Substitutions in a nanobody designed against a rubrerythrin-domain protein

The target is a rubrerythrin diiron-binding domain-containing protein from Planctomycetota.

Target sequence: MKYENFNDGEALKLAINIEEEGLEFYSTLAKNVKDTKVKEIFSKLASDEKDHLAHFQKAYHEITSSVTAAEVCEGYTVDLYLKHLIDTGIFTQKDEAKRLAKEVKTDIDALKIGIQAEKDSILYYSEAARNTRHTAGKAAFELLANEEKKHLKLLAEQIKVLKKTVK

Starting nanobody, numbered sequentially rather than by an antibody scheme: EVQLVESGGGLVQPGGSLTLSCAASGSNFRDNSMAWYRQAPGKKRELVAGINMVGRTRYADSVKGRFTISRDNAKNSVYLQMNSLRAEDTAVYYCAVGKYSYDDPTHWGQGTLVTVSS

A model of the two together, with the target as the first chain:
């Protein structure tokens, strides 16, 4: 992805791809994990990713429908932090989420990978909210960053539950 | 409601090429993920290629490097360029649309037959 022409539209396109990758990732994990509660959590996260996708799709169309091409294409400088954040994300690297989902051996490992993915999404959506100029886009990123924090809490608490029962 | 009409199927020799087209009608083509599936006799319908609303593509391993999916939102159309065709590519090809993912289609076309035979 070229970041030199990054703008509000490109930020939302990336978010749409992140949510699709997340939907596929959590759906795959829900099928493969063994613990019933872990399966329920991943199923809920997959369902939430569908809602998140619809939300970003709506924001994308509002921006592309309500502004001139110049306003949508008006770029901003992407600093090295944002560039590296995108380059290292589980849902933004080609095939990385799929590879990690296939490699997991335990339910705890699946939860840990989920936590990493949620951290990546929170960081990206928070940074995108800071840079996005259109109010519909900024609001979508702020809202969805907070939703992903709830996902992080669910995953982290379930790891604690499983570690107690194993010990 | 989305309606899908495929075209471009036919008889082709091994090593040949075909371009499949799918014209979609309906108000939300831009929002949808589009896909090509195929079904050979006695086999389950399988994903061949998918493309999401912003152009991200996925391919079955069996067609990577030979097939290319593309979309044209202005024409409400999705295309499958098939190169280096093989006998095992013989199948009915279906255009499909999904709201969230091309792995979960909600509507299907009627299909177009591709036969690869010498």
């Amino acid at each position: 992805m070229k970041y030199e022409n990054f703008n509000d539209g490109e930020a939302l396109k990336l978010a749409i791809n992140i949510e699709e990758e997340g939907l596929e990732f959590y759906s795959t994990l829900a099928k493969n994990v063994k613990d019933t509660k872990v399966k329920e959590i991943f199923s809920k996260l997959a369902s939430d990713e569908k809602d998140h996708l619809a939300h970003f799709q709506k924001a994308y169309h509002e921006i592309t429908s309500s502004v001139t091409a110049a306003e949508v294409c008006e770029g901003y400088t992407v600093d090295l932090y944002l560039k590296h954040l995108i380059d290292t994300g589980i849902f933004t690297q080609k095939d990385e989420a799929k590879r990690l989902a296939k490699e997991v051996k335990t339910d705890i490992d699946a939860l840990k990978i989920g936590i990493q993915a949620e951290k990546d999404s929170i960081l990206y959506y928070s940074e995108a909210a800071r840079n996005t100029r259109h109010t519909a886009g900024k609001a979508a990123f702020e809202l969805l960053a907070n939703e992903e924090k709830k996902h992080l809490k669910l995953l982290a608490e379930q790891i604690k539950v499983l570690k107690k029962t194993v010990k | 409601e989305v309606q899908l009409v495929e075209s471009g199927g036919g008889l082709v020799q091994p090593g040949g090429s075909l371009t499949l087209s799918c014209a979609a009608s309906g108000s939300n083509f831009r929002d949808n993920s589009m896909a090509w599936y195929r079904q050979a006799p006695g086999k389950k319908r399988e994903l061949v290629a998918g493309i999401n609303m912003v152009g991200r593509t996925r391919y079955a391993d069996s067609v990577k490097g030979r097939f290319t999916i593309s979309r044209d939102n202005a024409k409400n159309s999705v295309y499958l360029q098939m190169n280096s065709l093989r006998a095992e590519d013989t199948a009915v090809y279906y255009c499909a649309v999904g709201k969230y993912s091309y792995d979960d289609p909600t509507h299907w076309g009627q299909g177009t037959l591709v036969t690869v035979s010498s």

All structures here, and all judgments of whether a substitution strengthens, weakens or preserves binding, are computed rather than measured.

Predicted affinity following R58N, in the binder's CDR2, turns out about unchanged. The arginine only grazes target E24, and the shorter, neutral asparagine only grazes target K98. Neither side chain has a firm hold on the target, which probably explains why the exchange matters so little. The starting design remains the best design so far.

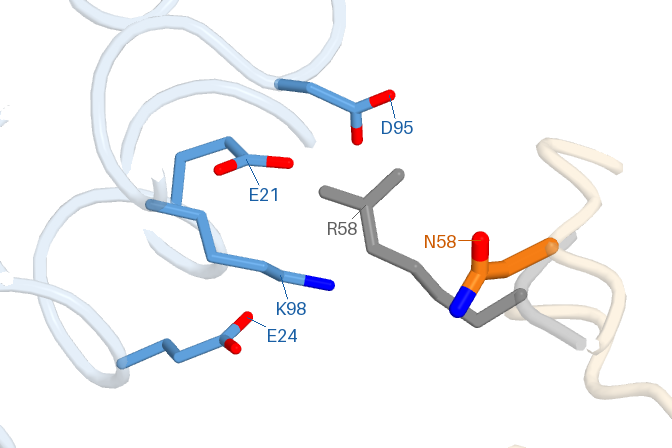
Binder substitution R58N, with the old side chain in gray, the new one in orange, and target E21, E24, D95 and K98 in blue. These views use one predicted model apiece and draw its polar contacts as dashes; a bond that most other predictions lack is treated as absent in the text.

As a result of D31L in CDR1, much of the predicted affinity is lost. Binder D31 lies against target H61 and forms a hydrogen bond with it. Leucine is of similar size, but its side chain cannot hydrogen bond, so the missing polar contact is a plausible cause. The mutant cannot be placed reliably on the target, and D31 stays.

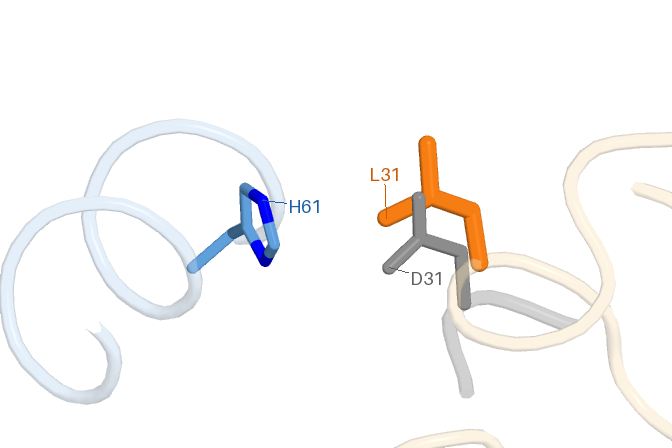
Binder substitution D31L, shown with target H61.

Modeling suggests that, upon N52F in CDR2, the binder loses a great deal of affinity. Binder N52 hydrogen bonds to target N17 and E20 and rests against E20. The mutant has no dependable bound structure, but a phenyl ring would be expected to give up those bonds and push a bulky, nonpolar group into a polar spot. The substitution is dropped.

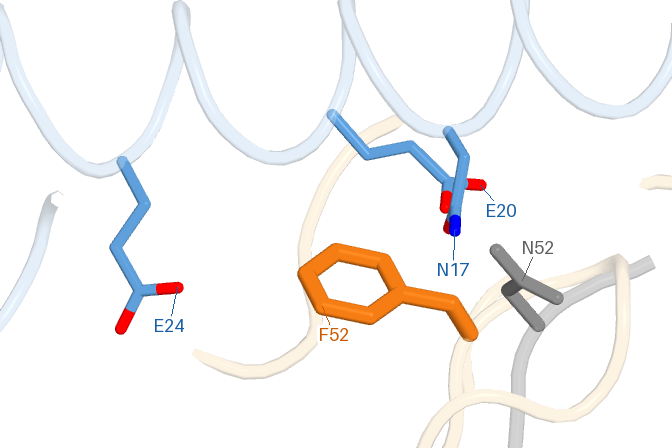
Binder substitution N52F, shown with target N17, E20 and E24.

S101D, in CDR3, is expected to weaken binding. Binder S101 has no consistent contact with the target in the starting design, and the mutant's placement is uncertain, so the contacts do not explain the loss. One possibility is that an added carboxylate is unwelcome near acidic target residues such as E24. Serine is kept.

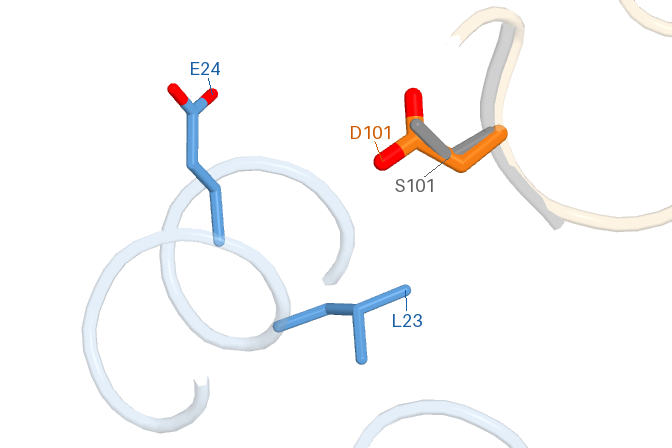
Binder substitution S101D, shown with target L23 and E24.

The complex bearing Y100F in CDR3 is predicted to be about as tight as the starting one. Binder Y100 lies against target K50 and L53, and phenylalanine does the same, which suggests that the ring matters more here than the hydroxyl. A hydrogen bond from binder R56 to the backbone of target N17 disappears at no evident cost. With nothing gained, tyrosine stays.

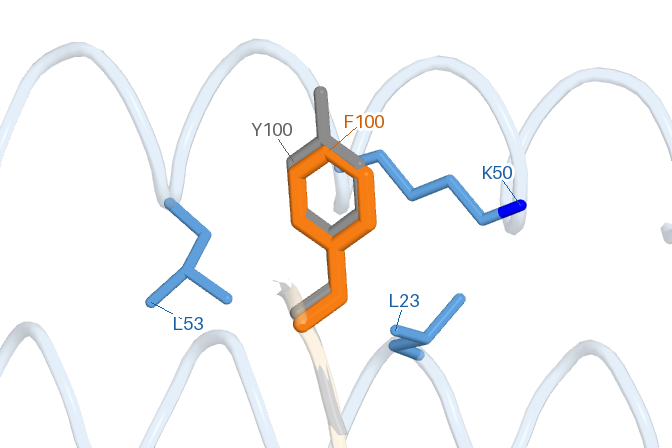
Binder substitution Y100F, shown with target L23, K50 and L53.

Computed affinity following M53V in CDR2 turns out far lower. The long, flexible side chain of binder M53 fits against target Q57, Y60 and H61. Valine is shorter and branches close to the backbone, so it probably cannot cover the same surface, although the mutant's position is too uncertain to confirm this. Methionine is retained.

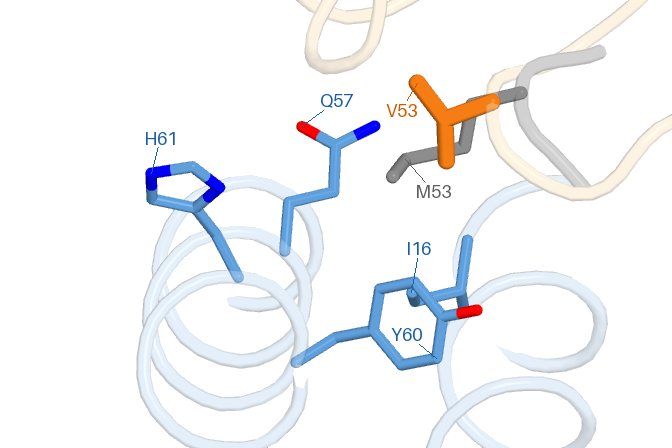
Binder substitution M53V, shown with target I16, Q57, Y60 and H61.

As a result of N52S, predicted affinity toward the target falls, though less steeply than with phenylalanine. No trustworthy arrangement of the complex emerges. Serine is polar, but it may be too short to reproduce the amide's hydrogen bonds to target N17 and E20. Together, the two mutants suggest that this CDR2 position depends on both reach and polarity. The starting design is still the best design so far.

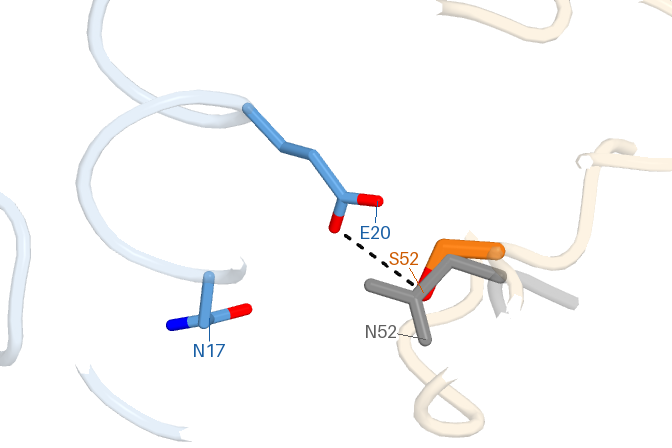
Binder substitution N52S, shown with target N17 and E20.

D103S, in CDR3, is expected to improve binding. Binder D103 holds a negative charge close to that of target E24, whereas the neutral serine merely brushes the glutamate. Relief of this repulsion is the likely benefit. Elsewhere, binder Y100 gains contact with target L23, and binder R56 loses its hydrogen bond to the backbone of target N17. This mutant becomes the best design so far.

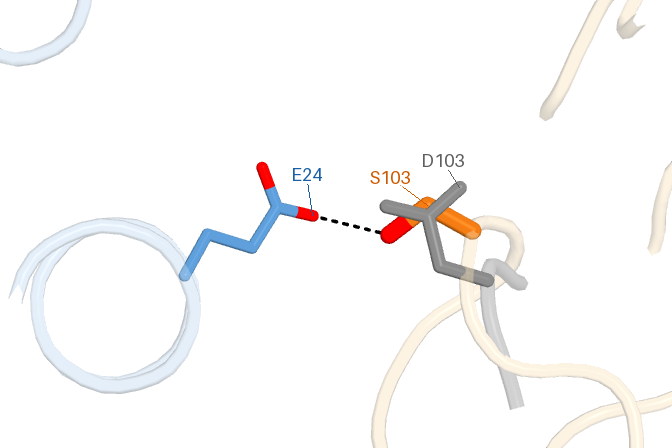
Binder substitution D103S, shown with target E24.

With S103A, the modeled complex is likely no tighter or looser than with the best design so far. Alanine, like serine, makes only glancing contact with target E24, while binder R56 loses its packing against target E21. The serine hydroxyl thus seems dispensable, which supports the idea that the earlier gain comes from removing the aspartate's charge. S103 is carried forward.

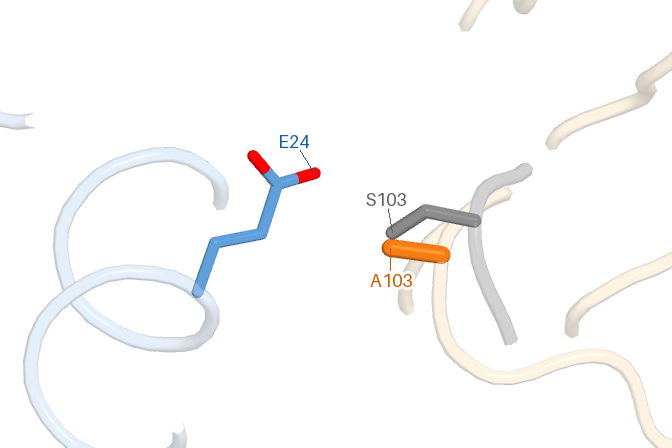
Binder substitution S103A, shown with target E24.

Predicted affinity following S33R in CDR1 turns out much higher. Binder S33 scarcely reaches target E20, but arginine forms a salt bridge with it and a hydrogen bond with target Q57. The long side chain ends in a positive group rich in hydrogen bond donors, which appears well suited to joining an acid and an amide on neighboring target helices. Binder D31 loses its packing against target H61, evidently an affordable price. S33R/D103S is now the best design so far.

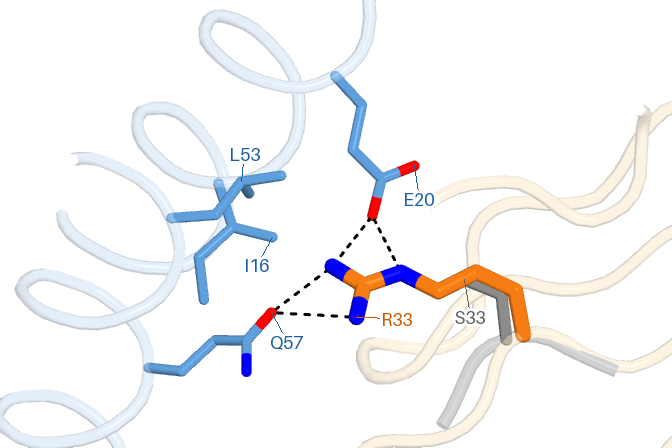
Binder substitution S33R, shown with target I16, E20, L53 and Q57.

As a result of K99E in CDR3, computed affinity is essentially neither gained nor lost. Neither the lysine nor the glutamate keeps up any contact with the target, which is presumably why even a charge reversal is tolerated. The substitution is not adopted.

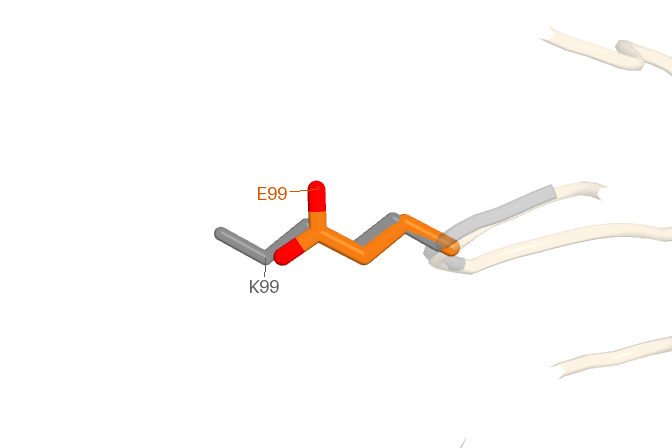
Binder substitution K99E, with no target residue near enough to be drawn.

Modeling suggests that, upon R58E in CDR2, the binder roughly retains its affinity. In the best design so far, binder R58 sits near the like charge of target K98. Glutamate removes that pairing but only skims the lysine, and binder framework residue K64 is also no longer close to target K94. Easing these apparent repulsions brings no clear benefit, so, as with R58N, the position seems peripheral. R58 stays.

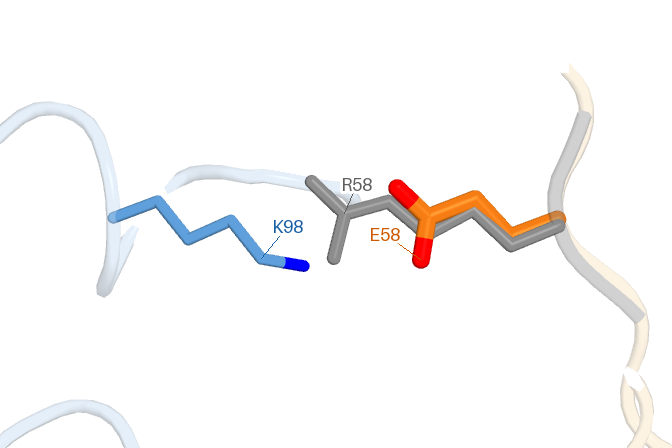
Binder substitution R58E, shown with target K98.

G98K, in the binder's CDR3, is expected to strengthen binding. Neither the glycine nor the new lysine has a lasting contact with the target, and the changes appear at other positions. Binder S101 gains a hydrogen bond to target E20, and binder Y102 both hydrogen bonds to target E21 and settles against it. Meanwhile, binder N52 gives up its hydrogen bond and packing with target E20.

The effect therefore looks indirect. Replacing a flexible glycine may favor a loop shape that presents S101 and Y102 to the target, and the added positive charge may also suit this acidic surface. The mutant does not distinguish between these explanations. S33R/G98K/D103S becomes the best design so far.

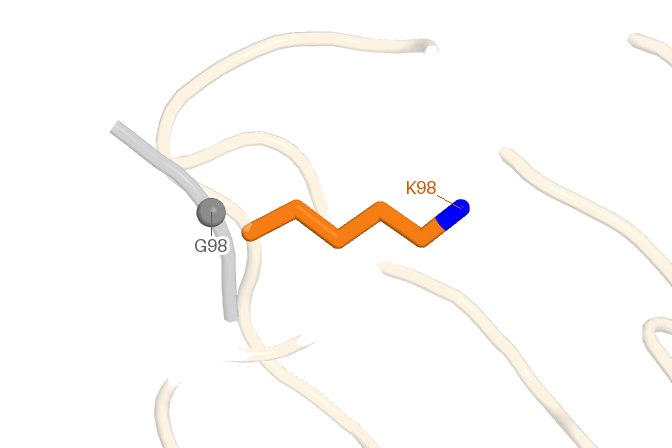
Binder substitution G98K, with no target residue near enough to be drawn.

The complex bearing Y100E is predicted to be far looser than that of the best design so far. Binder Y100 lies across target L23, K50 and L53. Glutamate keeps the L23 contact and forms a salt bridge with K50, and binder N52 regains its hydrogen bond to target E20, but the packing against K50 and L53 is gone. The new polar contacts apparently cannot replace a ring resting on leucines and the hydrocarbon stem of a lysine. Tyrosine is kept.

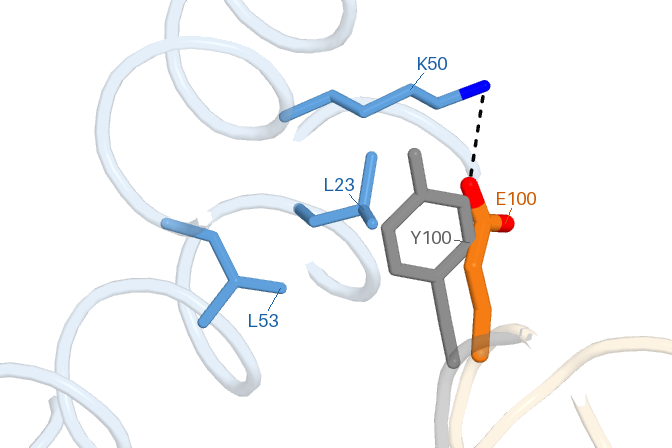
Binder substitution Y100E, shown with target L23, K50 and L53.

Modeled affinity following Y100W turns out far lower. Tryptophan meets the same target residues as tyrosine, namely L23, K50 and L53. Binder R56 regains its hydrogen bond to the backbone of target N17, while binder Y102 loses its packing against target E21. These modest changes do not readily explain so large a drop. Since phenylalanine is tolerated in the starting design, the larger indole may fit less well or disturb the neighboring part of CDR3. The substitution is dropped.

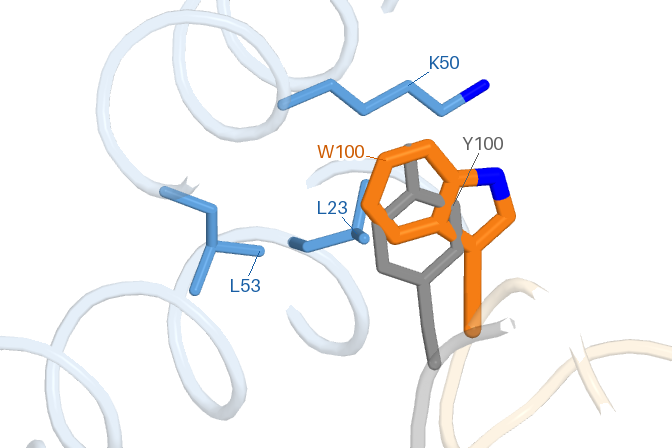
Binder substitution Y100W, shown with target L23, K50 and L53.

The best design overall is S33R/G98K/D103S. It is predicted to bind far better than the starting nanobody, and its interface is modeled with confidence.

Final sequence: EVQLVESGGGLVQPGGSLTLSCAASGSNFRDNRMAWYRQAPGKKRELVAGINMVGRTRYADSVKGRFTISRDNAKNSVYLQMNSLRAEDTAVYYCAVKKYSYSDPTHWGQGTLVTVSS

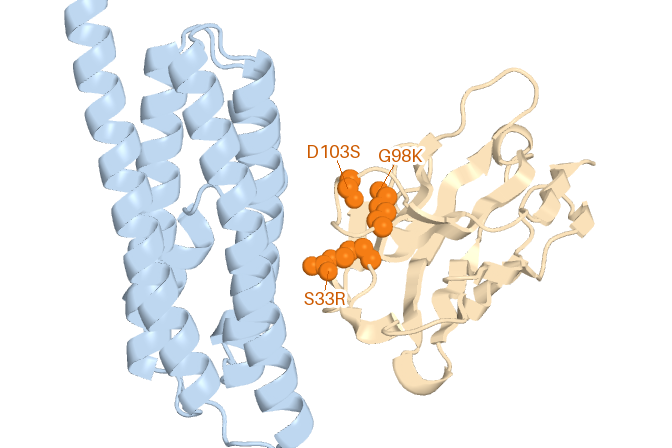
The whole final complex, with the target in pale blue, the binder in pale orange and the side chains of S33R/G98K/D103S as orange spheres.

The predictions favor a binder that meets the target's acidic helical patch, E20, E21 and E24, with positive or neutral polar side chains. In the final model, binder R33 pairs with target E20 and reaches target Q57, and binder R56 pairs with target E21. Binder S101 and Y102 add hydrogen bonds to the same glutamates, apparently helped by lysine in place of glycine at binder position 98. Position 103 does best with a small neutral residue, either serine or alanine, and aspartate is disfavored at both 101 and 103.

Around that patch, the predictions favor side chains of closely matched size and polarity. Binder position 100 calls for a single aromatic ring against target L23, K50 and L53, with glutamate and tryptophan both to be avoided. Binder M53, which finishes against target I16 and Q57, is much preferred to valine. Binder D31 and N52 hydrogen bond to target H61 and N17 respectively and are best kept, since hydrophobic replacements fare very poorly and serine also falls short at 52. Binder R30 rests against target H61, and binder V54 against target K13, I16 and Y60, but like R56 and Y102 they are untested by substitution. Binder positions 58 and 99 tolerate charge reversal, so charge seems to count most where a side chain faces the target's glutamates.